The binder covers a patch where a helix lies beside a stretch of strand and loop in the target, a putative restriction endonuclease domain-containing protein from Cyanobacteriota. The patch mixes hydrophobic side chains with polar and charged ones, many of them acidic.

Target sequence: MLTSEIISQETLFNLPENTEWVDGQLLEKNGVTFQHSKIQSRLDYFWRNYMIAHNLGGEVCVEVPCRTLQQIRRPDVAYITQDLLEQFGEFNTLPQSFPLVAEVASPTDLIEDFLAKAEEYLEASCAEVWLIIPKVKYILILTEDQFLRFKSGEVAKTQKVLPEFSLVVDELFK

Starting minibinder, 75 residues: MSFSEFLREIIASGNSHDLIYLLGELAGWFGNERLVKRFIRALARSAGKDYEEFEKLPPEERRRYFREFAEKVFL

The predicted pose of the binder on its target:
Amino acid sequence: MLTSEIISQETLFNLPENTEWVDGQLLEKNGVTFQHSKIQSRLDYFWRNYMIAHNLGGEVCVEVPCRTLQQIRRPDVAYITQDLLEQFGEFNTLPQSFPLVAEVASPTDLIEDFLAKAEEYLEASCAEVWLIIPKVKYILILTEDQFLRFKSGEVAKTQKVLPEFSLVVDELFK
Amino acid sequence: MSFSEFLREIIASGNSHDLIYLLGELAGWFGNERLVKRFIRALARSAGKDYEEFEKLPPEERRRYFREFAEKVFL
């Protein structure tokens, strides 16, 4: 909660690489596995390719820090709209969530912890969160009022950001 | 106990028609009021309703929609 932890301007502008600000402390992010990296890289490509092909503007990025209400998080993949880029200009840490983020689960992550992280983004002006669970090949999509699951054999679709983007689920986990 | 097992226990109990019961169980599990509200909004929307409309549904319809939502999204 903001009342228990105050994120300084120094922290916002000077967050060390591979760290997040969690519960008032700098915590090092875990190293990524080959599977995690591959999925992250593929999703970055699919979102970026769509953005460019449809002239949407904005930017797709990986591991760029953003502020949630209580934390500074580095979403695995994120998209920021052109309007928000123009609004915030040059930044080191985005002072709110990106409008679209994705998080790739490690094998030990619990679904309720993932849902709590998604809520953290949504509270901070995120419109759509993709939770990617490689163990079961699920893509969960959360928005203000939606919890959707897409699985092997299905086509996942964005709900609020990157209009009309779709992705064959198996192409992400291939 | 996993979240999937938790949801299956609610379904087996037959109490998912009771929104006060459901809200209490979700609050105990998540410990996050905003996530509980978002879960209930998502449940209602899966039935094609806003929260107020969902609240007014017959109890057996609320139970059916909870089971369907849990199965489609988490189970």

Every structure and every effect on binding described here comes from computation, not experiment.

The target helix presents I111, E112, L115, E119, L122 and E123, while the loop and strand supply E144, D145, Q146, F147 and R149. Each round compares a mutated binder with the reference, the best design so far, which at first is the starting design.

Round 1 sets F39W against the reference: the variant is predicted to bind far more weakly. F39, in binder helix 3, rests against target F147, and with tryptophan there the binder has no reliable placement. The larger ring may not fit the space that phenylalanine occupies.

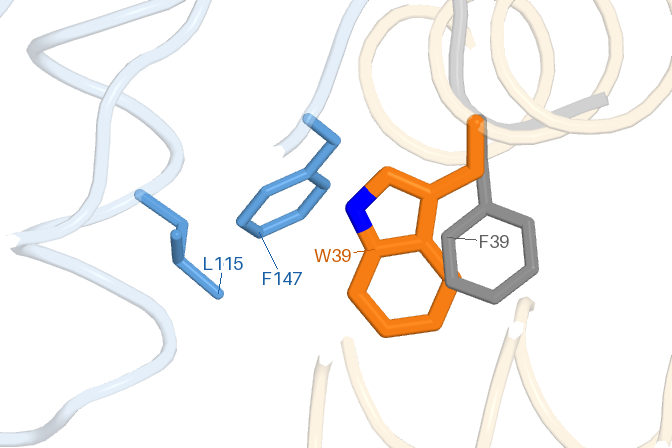
F39W beside target L115 and F147, with the old side chain in gray, the new one in orange and target residues in blue. Only one of the repeated predictions is pictured each time, with dashes for its possible hydrogen bonds; only those that persist from model to model count as bonds in the text.

In round 2, it would seem that E71D leaves predicted affinity much lower. E71, in binder helix 5, only grazes target R149, yet the aspartate variant yields no trustworthy complex. The charge is preserved, so reach or aspartate's poorer fit to helices may matter, but so faint a contact does not explain the loss.

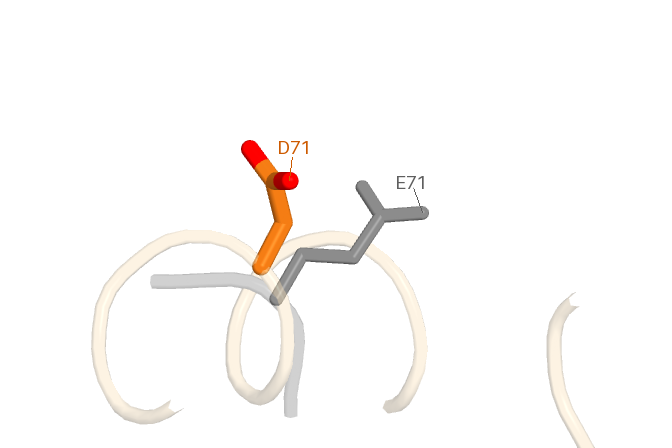
E71D, with no target residue near enough to be drawn.

Round 3 tries F69N, which seems to hurt modelled binding badly. F69, in binder helix 5, lies against target F147, and with asparagine the bound arrangement becomes uncertain. A small polar amide is probably a poor substitute for a ring in this hydrophobic contact.

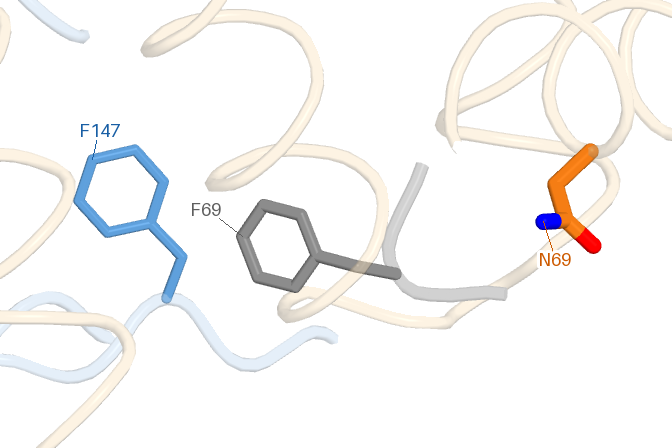
F69N near target F147, with the variant laid onto the reference pose.

In round 4, N15K+W29F appears highly beneficial to predicted binding. Binder loop position 15 makes no lasting target contact as either asparagine or lysine. In helix 2, F29 leans on target E112 just as W29 did, and elsewhere binder F3 gains a contact with target L115. The smaller ring may let the binder settle better, or lysine may suit the acidic target, but neither mutation is tested alone. Both are carried forward in the new reference.

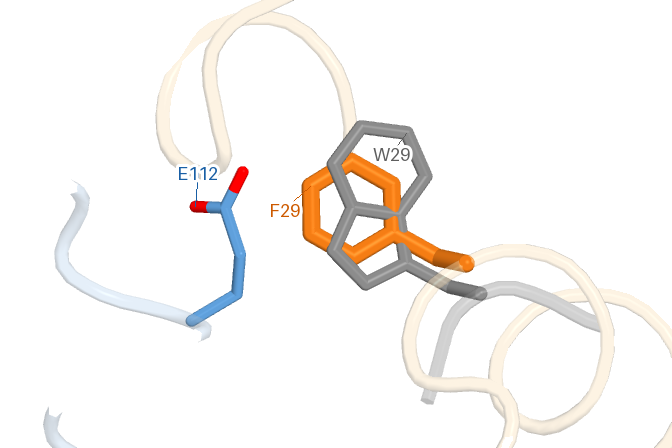
W29F beside target E112.

Following I20D in round 5, the binder is expected to bind more strongly. Position 20, in binder helix 2, has no consistent contact with the target before or after, so the contacts do not account for the gain. An effect on the binder's own fold is possible. I20D joins N15K+W29F in the reference.

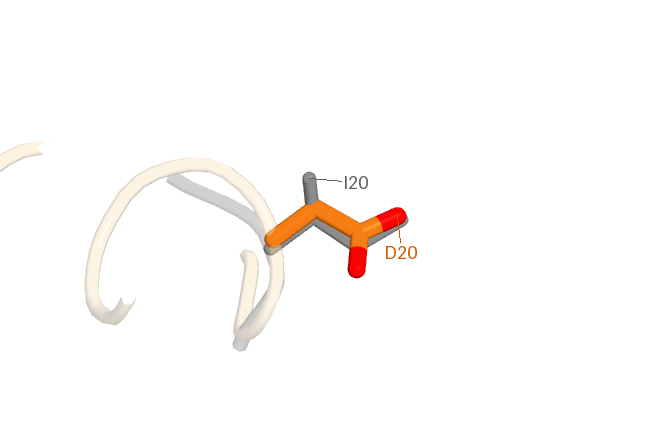
I20D, with no target residue close enough to show.

Round 6 compares K72L with this reference: computed binding is far weaker. K72, in binder helix 5, hydrogen-bonds to target R149 through its backbone, and the leucine variant cannot be placed with confidence. Leucine has the same backbone groups, so that bond alone is no explanation. The lysine side chain may help position this end of the helix.

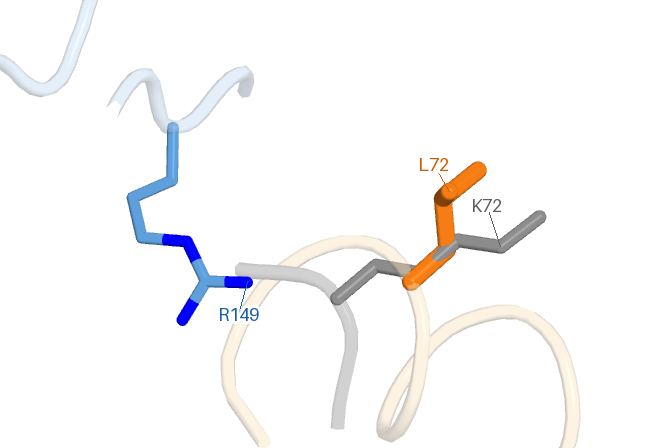
K72L beside target R149.

In round 7, R34N+V73Q would seem to leave predicted affinity much lower. Binder R34 lies along target E119 and E123, forming a salt bridge with the latter, while binder V73 touches target F147. No dependable binding mode remains after the change. Losing the positive charge and putting an amide into a hydrophobic contact could each be costly, and this round cannot separate them.

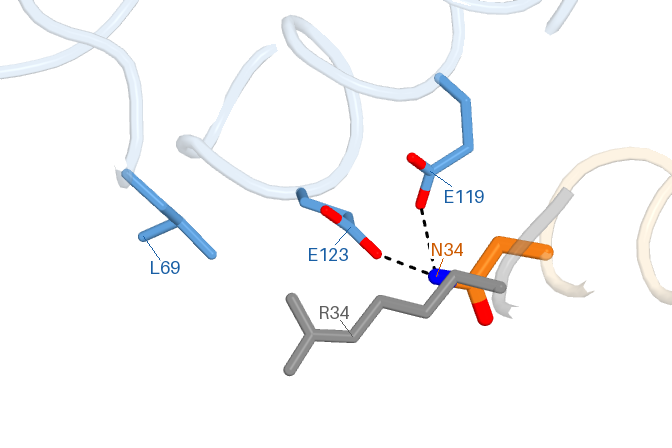
R34N among target L69, E119 and E123.

Round 8 tests F3I, which seems to hurt computed binding severely. In binder helix 1, isoleucine still meets target I111, as phenylalanine did. Elsewhere, binder R38 gains packing against target E144, but binder F30 loses its contact with target E112. The broad ring at position 3 may support the neighboring packing in a way that a shorter, branched side chain cannot.

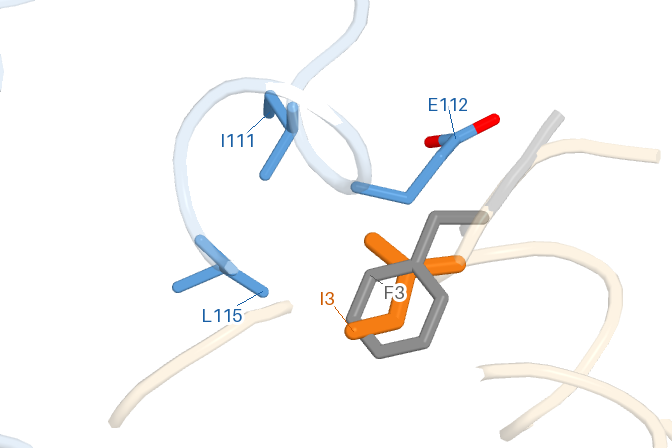
F3I facing target I111, E112 and L115.

In round 9, R45N appears largely inconsequential for predicted binding. R45, in binder helix 3, contacts target D145 and Q146 and forms a salt bridge with D145. Asparagine keeps only the packing against D145, while binder L35 picks up target A116. The salt bridge apparently adds little on balance, perhaps because water competes for charges at the rim of an interface. The reference keeps R45.

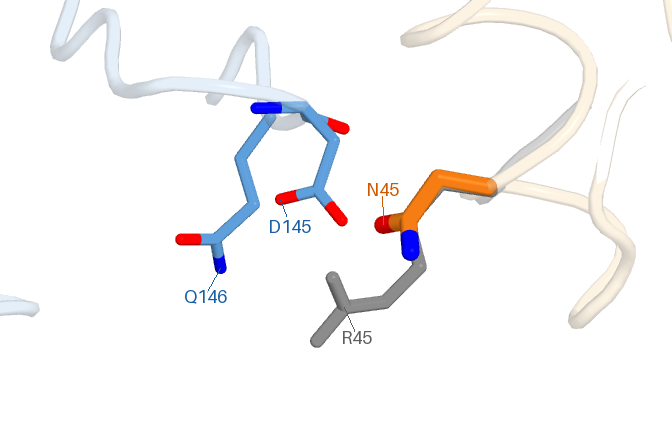
R45N beside target D145 and Q146.

Following F69Y in round 10, the binder is predicted to bind much more weakly. Where F69 sat against target F147, tyrosine leaves the complex poorly defined, although it adds only a hydroxyl. Taken with F69N, this suggests that the position needs a nonpolar side chain and that an aromatic ring alone is not enough.

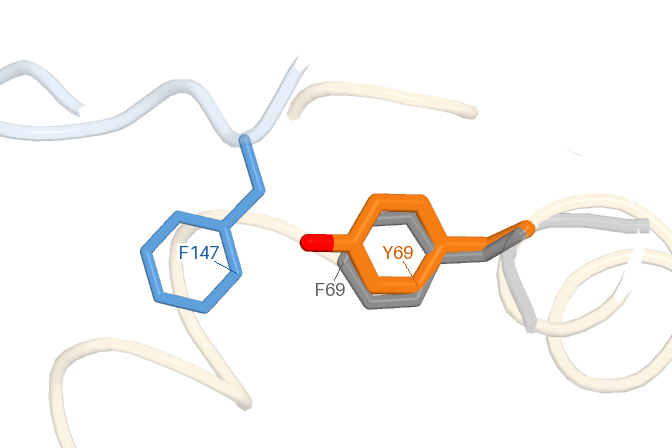
F69Y near target F147, with the variant superimposed on the reference pose.

Round 11 puts R45H against the reference: the two are modelled to bind about equally. Histidine keeps arginine's contacts with target D145 and Q146 but not the salt bridge. As with asparagine, the position seems able to do without a full positive charge. The reference is unchanged.

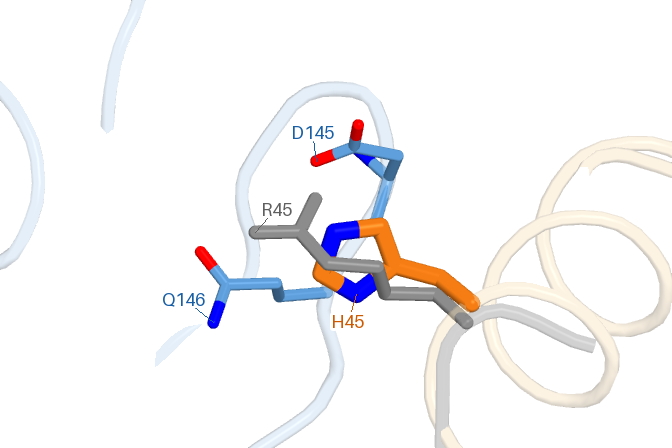
R45H beside target D145 and Q146.

In round 12, it would seem that A42L+K72E leaves expected affinity far lower. The small A42 of binder helix 3 fits against target Q146 and F147, and the backbone of binder K72 bonds to target R149. The double mutant finds no convincing position on the target. Leucine may crowd the strand, or glutamate may be unwelcome near an acidic surface, but their shares are unknown.

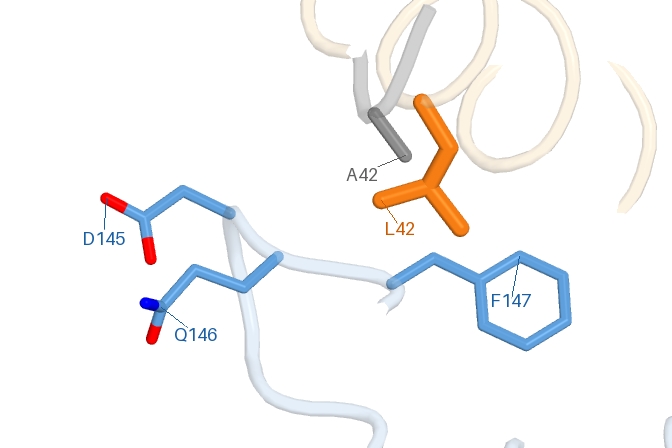
A42L opposite target D145, Q146 and F147.

Round 13 brings R34S+L75D, which seems to hurt predicted binding greatly. Binder S34 still touches target E119, but a hydrogen bond replaces the salt bridge to E123. At the binder's terminus, D75 brushes target Y138 and R149, as L75 did, and now K151 too. The binder shifts, parting its F30 from target E112, its R38 from F147 and its F74 from L115. Both variants lacking R34 fare poorly, which hints that the salt bridge matters, though each carries a second mutation.

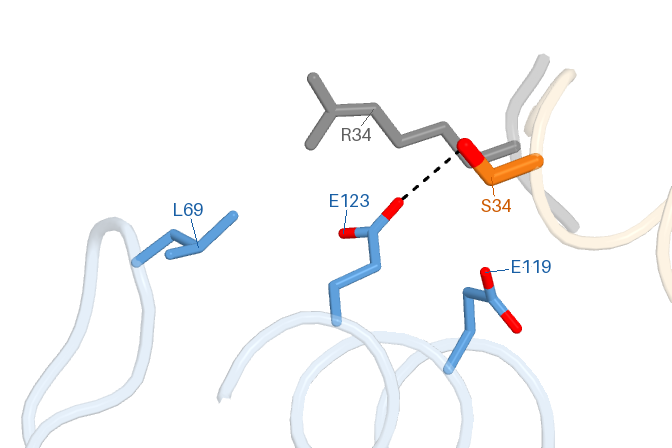
R34S among target L69, E119 and E123.

In round 14, F74I appears strongly detrimental to modelled binding. F74, in binder helix 5, spans target L115 and F147, linking the helix and strand sides of the patch. With isoleucine, no well-defined complex emerges. Hydrophobicity alone seems insufficient, and the ring's reach and flat shape probably count.

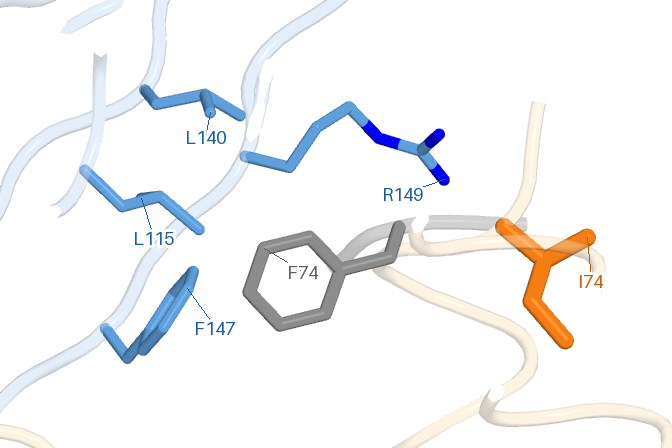
F74I among target L115, L140, F147 and R149.

Following K72E+F74M in round 15, the binder is computed to bind far more weakly. In the reference, K72 makes its backbone bond to target R149 and F74 covers target L115 and F147. The variant's placement is too uncertain to assign contacts. Flexible methionine may replace the ring poorly, but single mutations at both positions have been costly, so either change could be responsible.

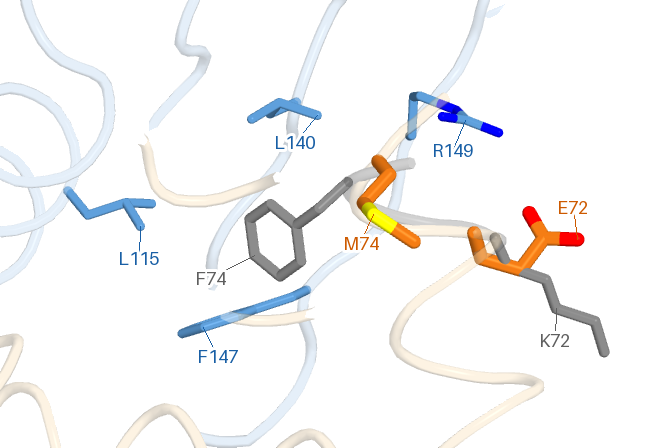
K72E+F74M near target L115, L140, F147 and R149, with the variant laid onto the reference pose.

The best design overall is N15K+I20D+W29F, which has a confidently modelled interface and is predicted to bind far better than the start.

Final sequence: MSFSEFLREIIASGKSHDLDYLLGELAGFFGNERLVKRFIRALARSAGKDYEEFEKLPPEERRRYFREFAEKVFL

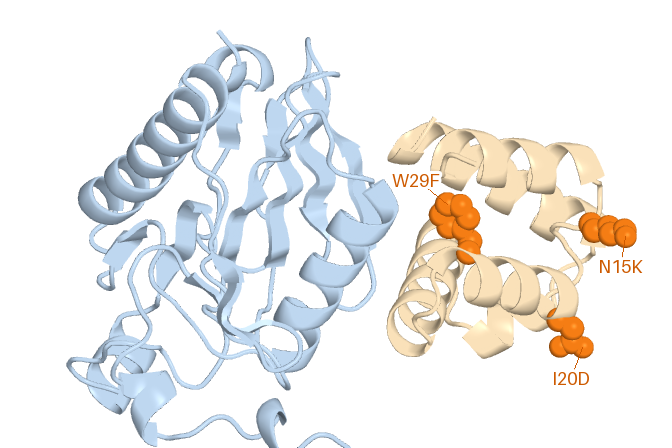
The whole final complex, with the target in pale blue, the binder in pale orange and the side chains that differ from the start as orange spheres.

For this target, the predictions favor a nonpolar center. Binder F39, A42, F69, V73 and F74 gather around target F147, binder F30, L35 and F74 cover target L115, and binder F3 meets target I111. Phenylalanine beats every replacement tried at 3, 39, 69 and 74. Around that center, binder R34 and R38 pair with target E123 and E119, and the backbone of binder E71 and K72 bonds to target R149, although neither binder arginine is tested alone. K15 with F29 is favored as a pair, as is D20 without steady target contact, while position 45 accepts arginine, asparagine or histidine.

The predictions argue against a larger ring at binder position 39, polar groups at 69, isoleucine at 3 or 74, aspartate at 71 and leucine at 72. Less certainly, since they occur only in double mutants, they also disfavor losing R34, enlarging A42, placing acids at 72 or 75, glutamine at 73 and methionine at 74.